# Tuning a nanobody against a DUF3243 protein

The target was a DUF3243 domain-containing protein from Bacillales. Its binding site was a mostly helical surface that mixed hydrophobic side chains with polar and basic ones.

Target sequence: MHVLENFDQWKNFLGDRVDQAQSAGMSTEQIQKIAYRMGDYLAQHVDPKNKQERLLQEMWKVSSEQDQQALARIMVNLVNQS

Starting nanobody: QVQLVESGGGLVQPGGSLRLSCAASGRGFISYFINWVRQPPGKGLEWVSGIEGYFGFGVYADSVEGRFTIIRDNDKKMVYLQMTSLKTEDTAVYYCAKDGLEALQRRIRLGSEGQGTQVTVSS

The two are predicted to dock like this:
Amino acid sequence: MHVLENFDQWKNFLGDRVDQAQSAGMSTEQIQKIAYRMGDYLAQHVDPKNKQERLLQEMWKVSSEQDQQALARIMVNLVNQS
Amino acid sequence: QVQLVESGGGLVQPGGSLRLSCAASGRGFISYFINWVRQPPGKGLEWVSGIEGYFGFGVYADSVEGRFTIIRDNDKKMVYLQMTSLKTEDTAVYYCAKDGLEALQRRIRLGSEGQGTQVTVSS
Repeated sequence: MHVLENFDQWKNFLGDRVDQAQSAGMSTEQIQKIAYRMGDYLAQHVDPKNKQERLLQEMWKVSSEQDQQALARIMVNLVNQS
Repeated sequence: QVQLVESGGGLVQPGGSLRLSCAASGRGFISYFINWVRQPPGKGLEWVSGIEGYFGFGVYADSVEGRFTIIRDNDKKMVYLQMTSLKTEDTAVYYCAKDGLEALQRRIRLGSEGQGTQVTVSS
């Protein structure tokens, strides 16, 4: 996936996905559920392409499910601040 | 650049099942978050379910979670809504959409959106 090559591109891509979901009428909880599933998939199946993605992957892999959900919430908040 | 056409509606009894289809044409289907939105009689639009394009993860409104399943086939450019355990309150015109509820409502009001697909749950 080309958008994973650069962390700024990755953030912009995720921000666009969050904007689309909010526009469709999804609640914050529903958006966070998708973010959690995406993070879990990426951590298990996709090699990080930069230092920022590697850090996120490493944090995810050592986290409990509760902490993974918190990390997903933080990521949604981070990309939504743009 | 994506155009969406719904089909598969019908009349079913409470407890029944029905599968709606959303056929896409044009470019960029995989990059769109595709949604099912419904309009019950005399009411406004209500978001039902959505599915993101790259990984196929679906999400549901509380009122349909556990009863409806959203499925995406990127090769065929199709999105489906498998409905089970249908209730009379599921009666509505169903639309699939790639944009926000306000944009969809505007197109419906202006007559530039298709008819949607009618689901009627009645004994």

All structures and binding outcomes here are predictions, with no affinity measurements behind them. Residues are numbered sequentially along each chain, not by an antibody scheme. Each variant was compared with its parent sequence, the best design up to that point, and only improvements were carried forward.

## 1. F57I

With F57I, in CDR2, the nanobody was expected to bind about as well as the parent sequence. Isoleucine kept the packing against target R37 and M38 and exchanged Y41 for I34, apparently an even trade. F57 stayed.

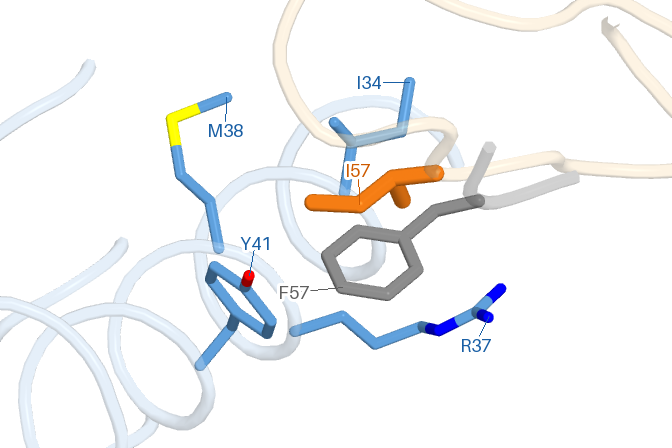
F57I near target I34, R37, M38 and Y41, with the old side chain gray, the new one orange and target residues blue. Throughout, dashed lines are the polar contacts of just the one model drawn; the text counts only contacts that most of the models share.

## 2. G58R

Next door, G58R left predicted binding about level and was not kept. Glycine had made a backbone hydrogen bond to target R37. Arginine could not be placed reliably, so the contacts did not explain this tolerance.

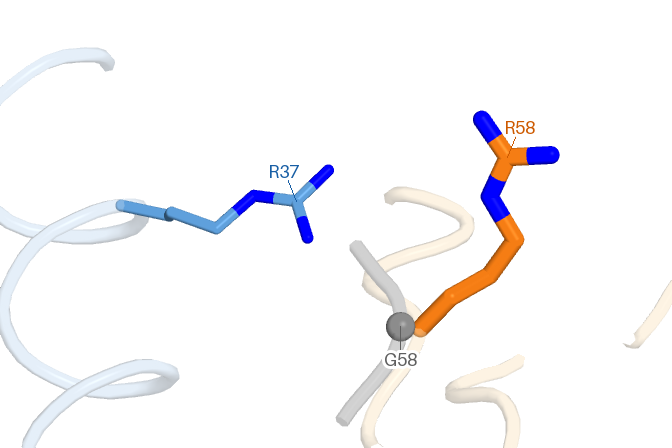
G58R beside target R37.

## 3. Y54S and F55G

The variant combining Y54S and F55G in CDR2 was expected to be a weaker binder. Binder Y54 had rested on target F13, and F55 on M38, Y41 and L42. Neither replacement had a dependable position. Lost aromatic packing was the likely cost, though this variant could not separate the two changes.

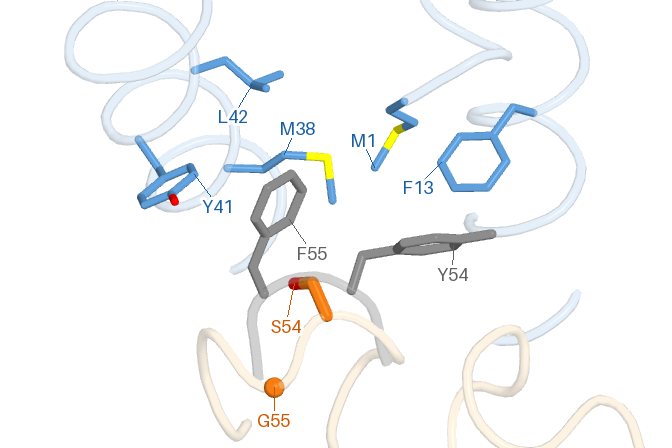
Y54S and F55G laid onto the parent's pose, near target F13, M38, Y41 and L42.

## 4. V59H

V59H gave what was expected to be a weaker binder. Valine had nestled against target M26, Q30 and I34, whereas histidine's placement was uncertain. A larger, more polar ring probably suited this largely hydrophobic spot poorly.

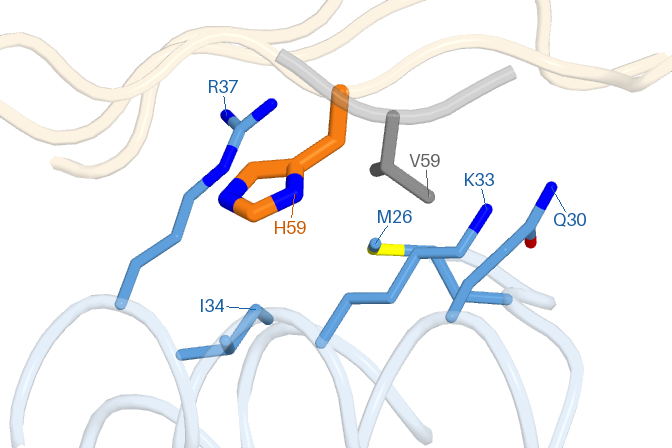
V59H among target M26, Q30, K33 and I34.

## 5. F57A

A weaker binder was expected from F57A. Alanine, which could not be positioned with confidence, was probably too short to cover target R37, M38 and Y41 as the ring had. Since isoleucine was tolerated, hydrophobic bulk seemed to matter more than aromaticity.

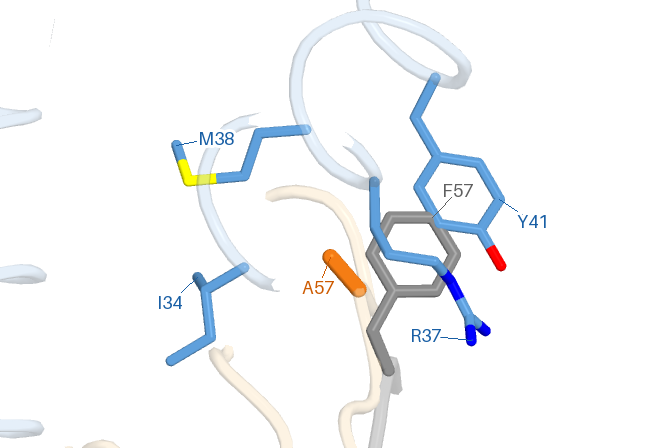
F57A facing target I34, R37, M38 and Y41.

## 6. E52N

The CDR2 change E52N was expected to weaken binding. Glutamate had lain against target I34, and asparagine had no well-defined placement. The change both shortened the side chain and removed its charge, and either could have mattered.

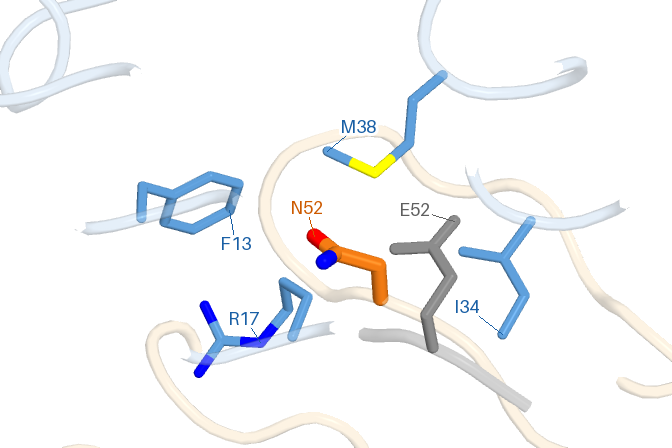
E52N near target F13, R17, I34 and M38.

## 7. F55Q

With F55Q, the nanobody was expected to be a weaker binder. Phenylalanine had contacted target M38, Y41 and L42, while glutamine's position was unresolved. A polar amide was presumably a poor substitute on that hydrophobic patch.

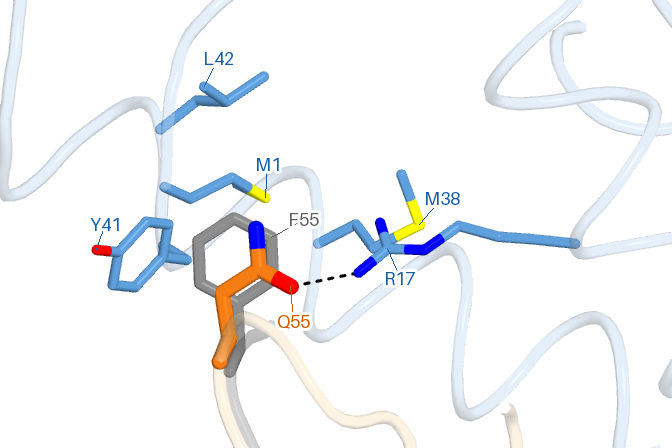
F55Q beside target M38, Y41 and L42.

## 8. E52D

E52D was expected to give a comparable binder and was not adopted. Whether aspartate kept the contact with target I34 was unclear. Set beside the similarly sized asparagine, it suggested that negative charge was useful here.

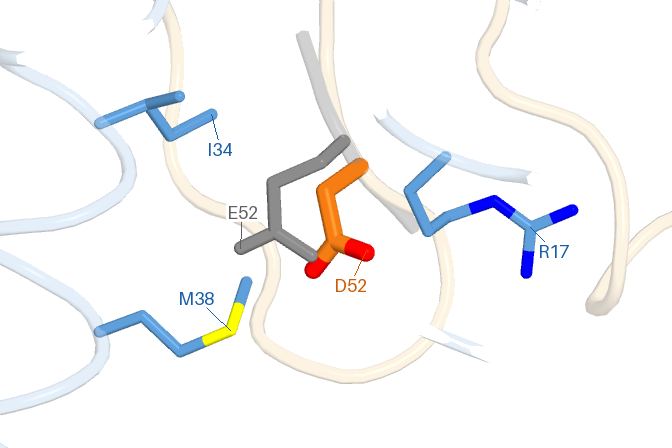
E52D with target R17, I34 and M38.

## 9. F57D

The F57D variant was expected to be a weaker binder. The ring's packing on target R37, M38 and Y41 gave way to an aspartate of uncertain position. Any attraction to R37 apparently could not repay the lost hydrophobic surface.

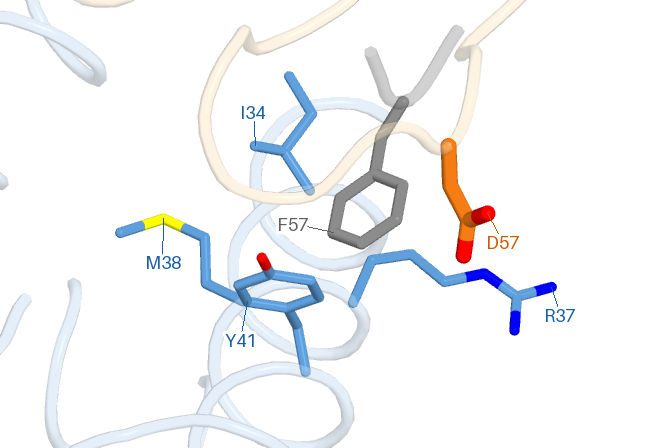
F57D near target I34, R37, M38 and Y41.

## 10. F55W and V59L

Together, F55W and V59L made little difference to expected binding. Tryptophan touched target M38 but not Y41 or L42, and binder F57 also lost Y41. Leucine kept target M26 and I34 while trading Q30 for K33. The changes may have been neutral individually or may have offset each other, and neither was kept.

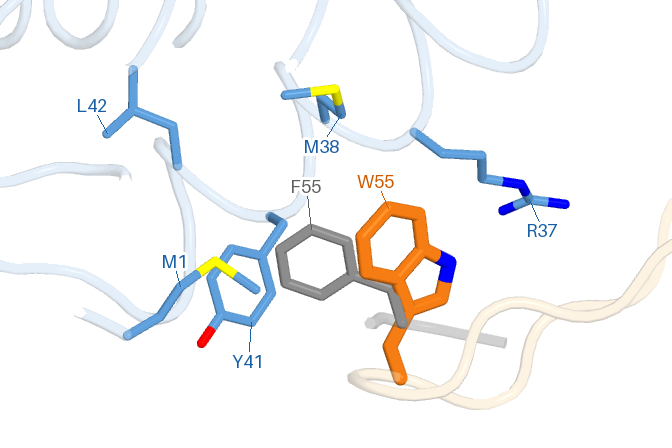
F55W beside target M38, Y41 and L42.

## 11. S31K and G58P

Pairing S31K in CDR1 with G58P was expected to yield a similar binder, so the parent sequence stood. Serine had only grazed target R17 and Q20. Lysine made a backbone hydrogen bond to R17, binder F33 gained one to Q20, and proline preserved the one to target R37. Extra hydrogen bonds thus did not guarantee a predicted gain.

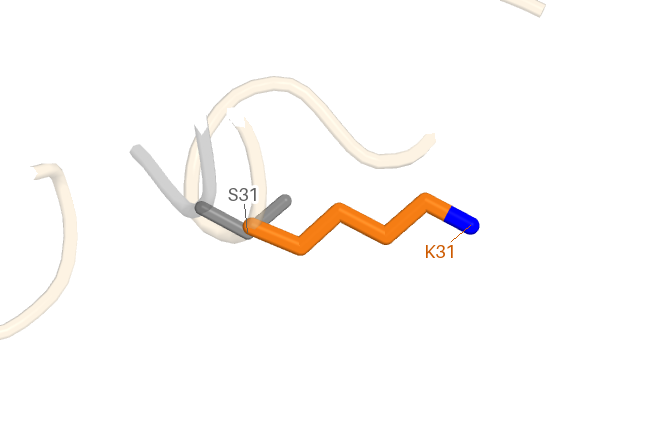
S31K, with no target residue close enough to be drawn.

## 12. S31D

The S31D variant was expected to be a stronger binder and became the parent sequence. In place of serine's glancing contacts, aspartate made backbone hydrogen bonds to target R17 and Q20. Binder F33 added packing on R17 and a backbone hydrogen bond to Q20. An acidic residue near the basic R17 may have helped CDR1 settle against the helix.

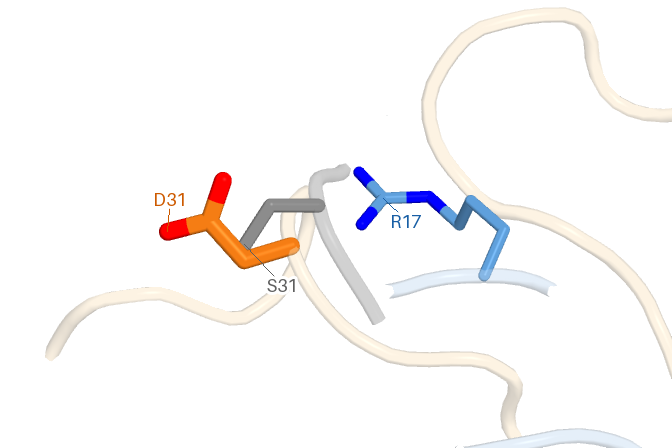
S31D beside target R17.

## 13. E52D

On the new parent sequence, E52D was expected to produce a weaker binder. Glutamate now formed a salt bridge with target R17, and aspartate, whose placement was unreliable, may have been too short to maintain it. That would explain why the same change was tolerated before the bridge appeared.

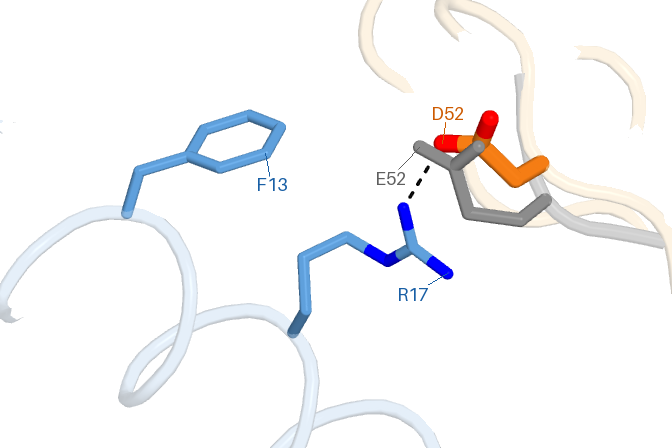
E52D near target F13 and R17.

## 14. E52S

A much weaker binder was expected from E52S. Serine had no clear position and lacked both the reach and the charge for a salt bridge with target R17. Losing the charge as well plausibly explained why it fared worse than aspartate.

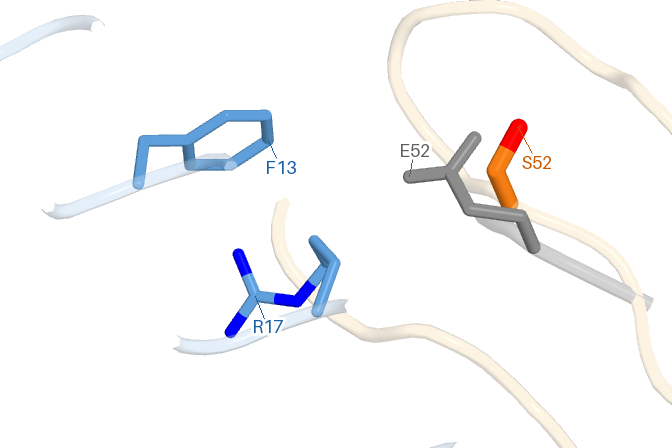
E52S near target F13 and R17.

## 15. F55Y

F55Y was expected to make the nanobody a much weaker binder. In this parent, phenylalanine sat among target M1, W10, F13, M38, Y41 and L42, whereas tyrosine could not be placed with confidence. Its hydroxyl may have been costly to bury there. Size alone was a less convincing explanation, since tryptophan had been tolerated alongside V59L in the earlier parent.

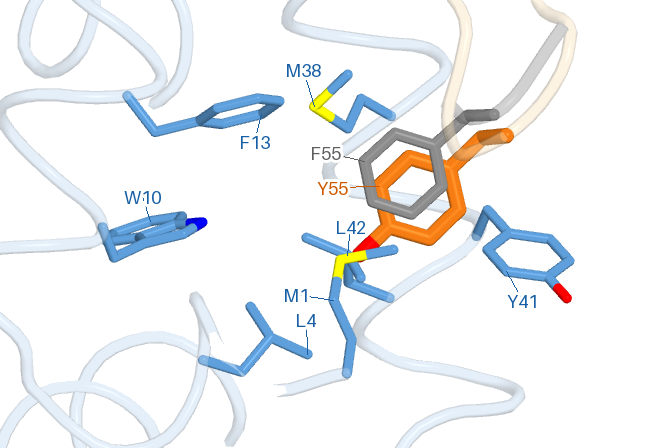
F55Y among target M1, W10, F13, M38, Y41 and L42.

## 16. Y32G and F33I

With Y32G and F33I in CDR1, the variant was expected to be a stronger binder, and both changes were carried forward. Position 32 only brushed the target before and after. Isoleucine retained the contacts with target R17, Q20 and M26 while exchanging I34 for A21.

Elsewhere, binder F57 picked up target I34 as V59 lost it, and binder D31 lost its hydrogen bond to R17. Smaller side chains may have let the loop fit more comfortably, but neither change could be credited alone.

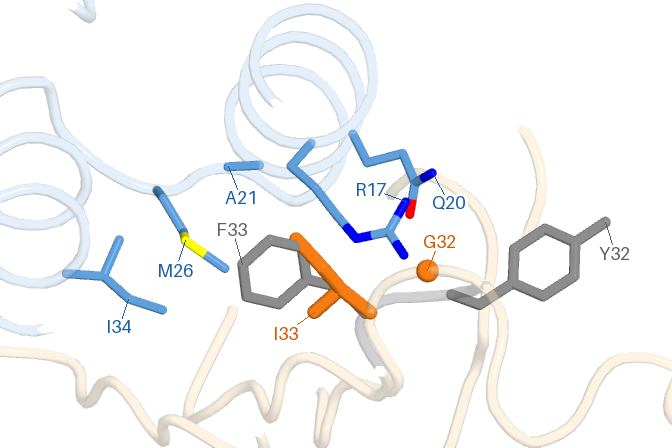
Y32G and F33I with target R17, Q20, A21, M26 and I34.

## 17. I30D

Expected binding was essentially unchanged by I30D, which was not retained. Isoleucine had only skimmed target R17, and aspartate made no lasting contact, although binder V59 regained target I34. This CDR1 position seemed peripheral.

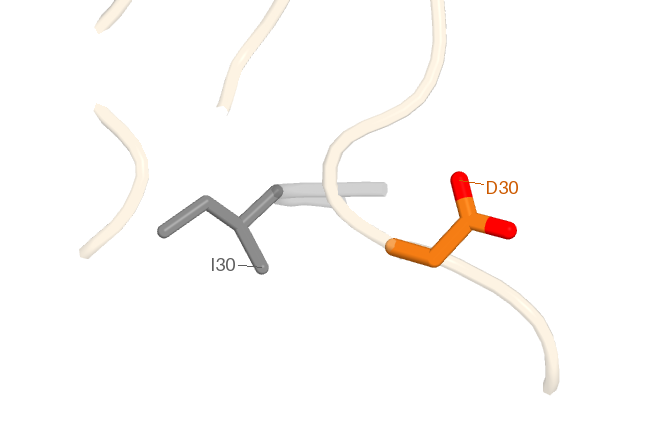
I30D, with no target residue near enough to show.

## 18. G58D

G58D was expected to give a stronger binder and was kept. Aspartate preserved the backbone hydrogen bond to target R37 and added a salt bridge with it. Binder W47 gained target G25 and V59 regained I34, while binder I33 stopped packing on Q20 and F57 on I34. The new charge pair was the likeliest benefit, consistent with the lack of gain from the arginine and proline variants.

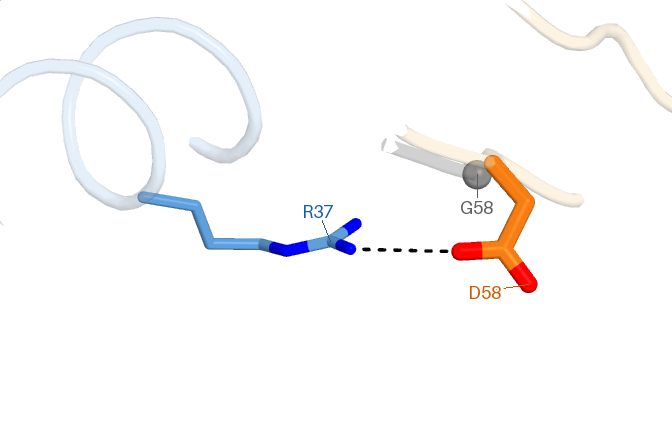
G58D beside target R37.

## The final design and the target's preferences

Best sequence: QVQLVESGGGLVQPGGSLRLSCAASGRGFIDGIINWVRQPPGKGLEWVSGIEGYFGFDVYADSVEGRFTIIRDNDKKMVYLQMTSLKTEDTAVYYCAKDGLEALQRRIRLGSEGQGTQVTVSS

This design carried S31D, Y32G, F33I and G58D. It was expected to be a much stronger binder than the starting nanobody, though its interface was modelled with only moderate confidence.

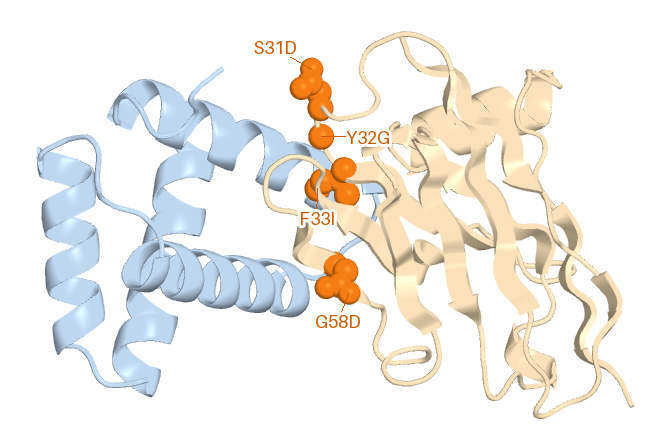
The final complex, with the target pale blue, the binder pale orange and side chains that differ from the start as orange spheres.

The predictions favored a hydrophobic core. In the final model, binder Y54 and F55 covered target V3 and F13, with F55 also reaching L42. Binder F57 lay across target R37, M38 and Y41, while V59 met M26, Q30 and I34. Phenylalanine suited position 55, a bulky nonpolar residue suited 57, and a compact one suited 59.

Around that core, they favored acidic side chains facing the target's basic residues: a full-length glutamate at 52 for R17 and aspartate at 58 for R37. In CDR1 they preferred aspartate at 31, although it was not among the final contacts, and the pairing of G32 with I33, which rested on target R17, A21 and M26.

Several binder residues completed the interface but were never varied. W47 lay against target A24 to M26 and Q30, E65 formed a salt bridge with K33, and Y60 and L101 made backbone hydrogen bonds to Q30 and S23, respectively.

The predictions argued against glutamine or tyrosine at binder position 55, removing both rings at 54 and 55, alanine or aspartate at 57, histidine at 59, and shortening or neutralizing E52. Added negative charge appeared to help beside the target's arginines, provided it made steady contact and did not replace a core hydrophobic side chain.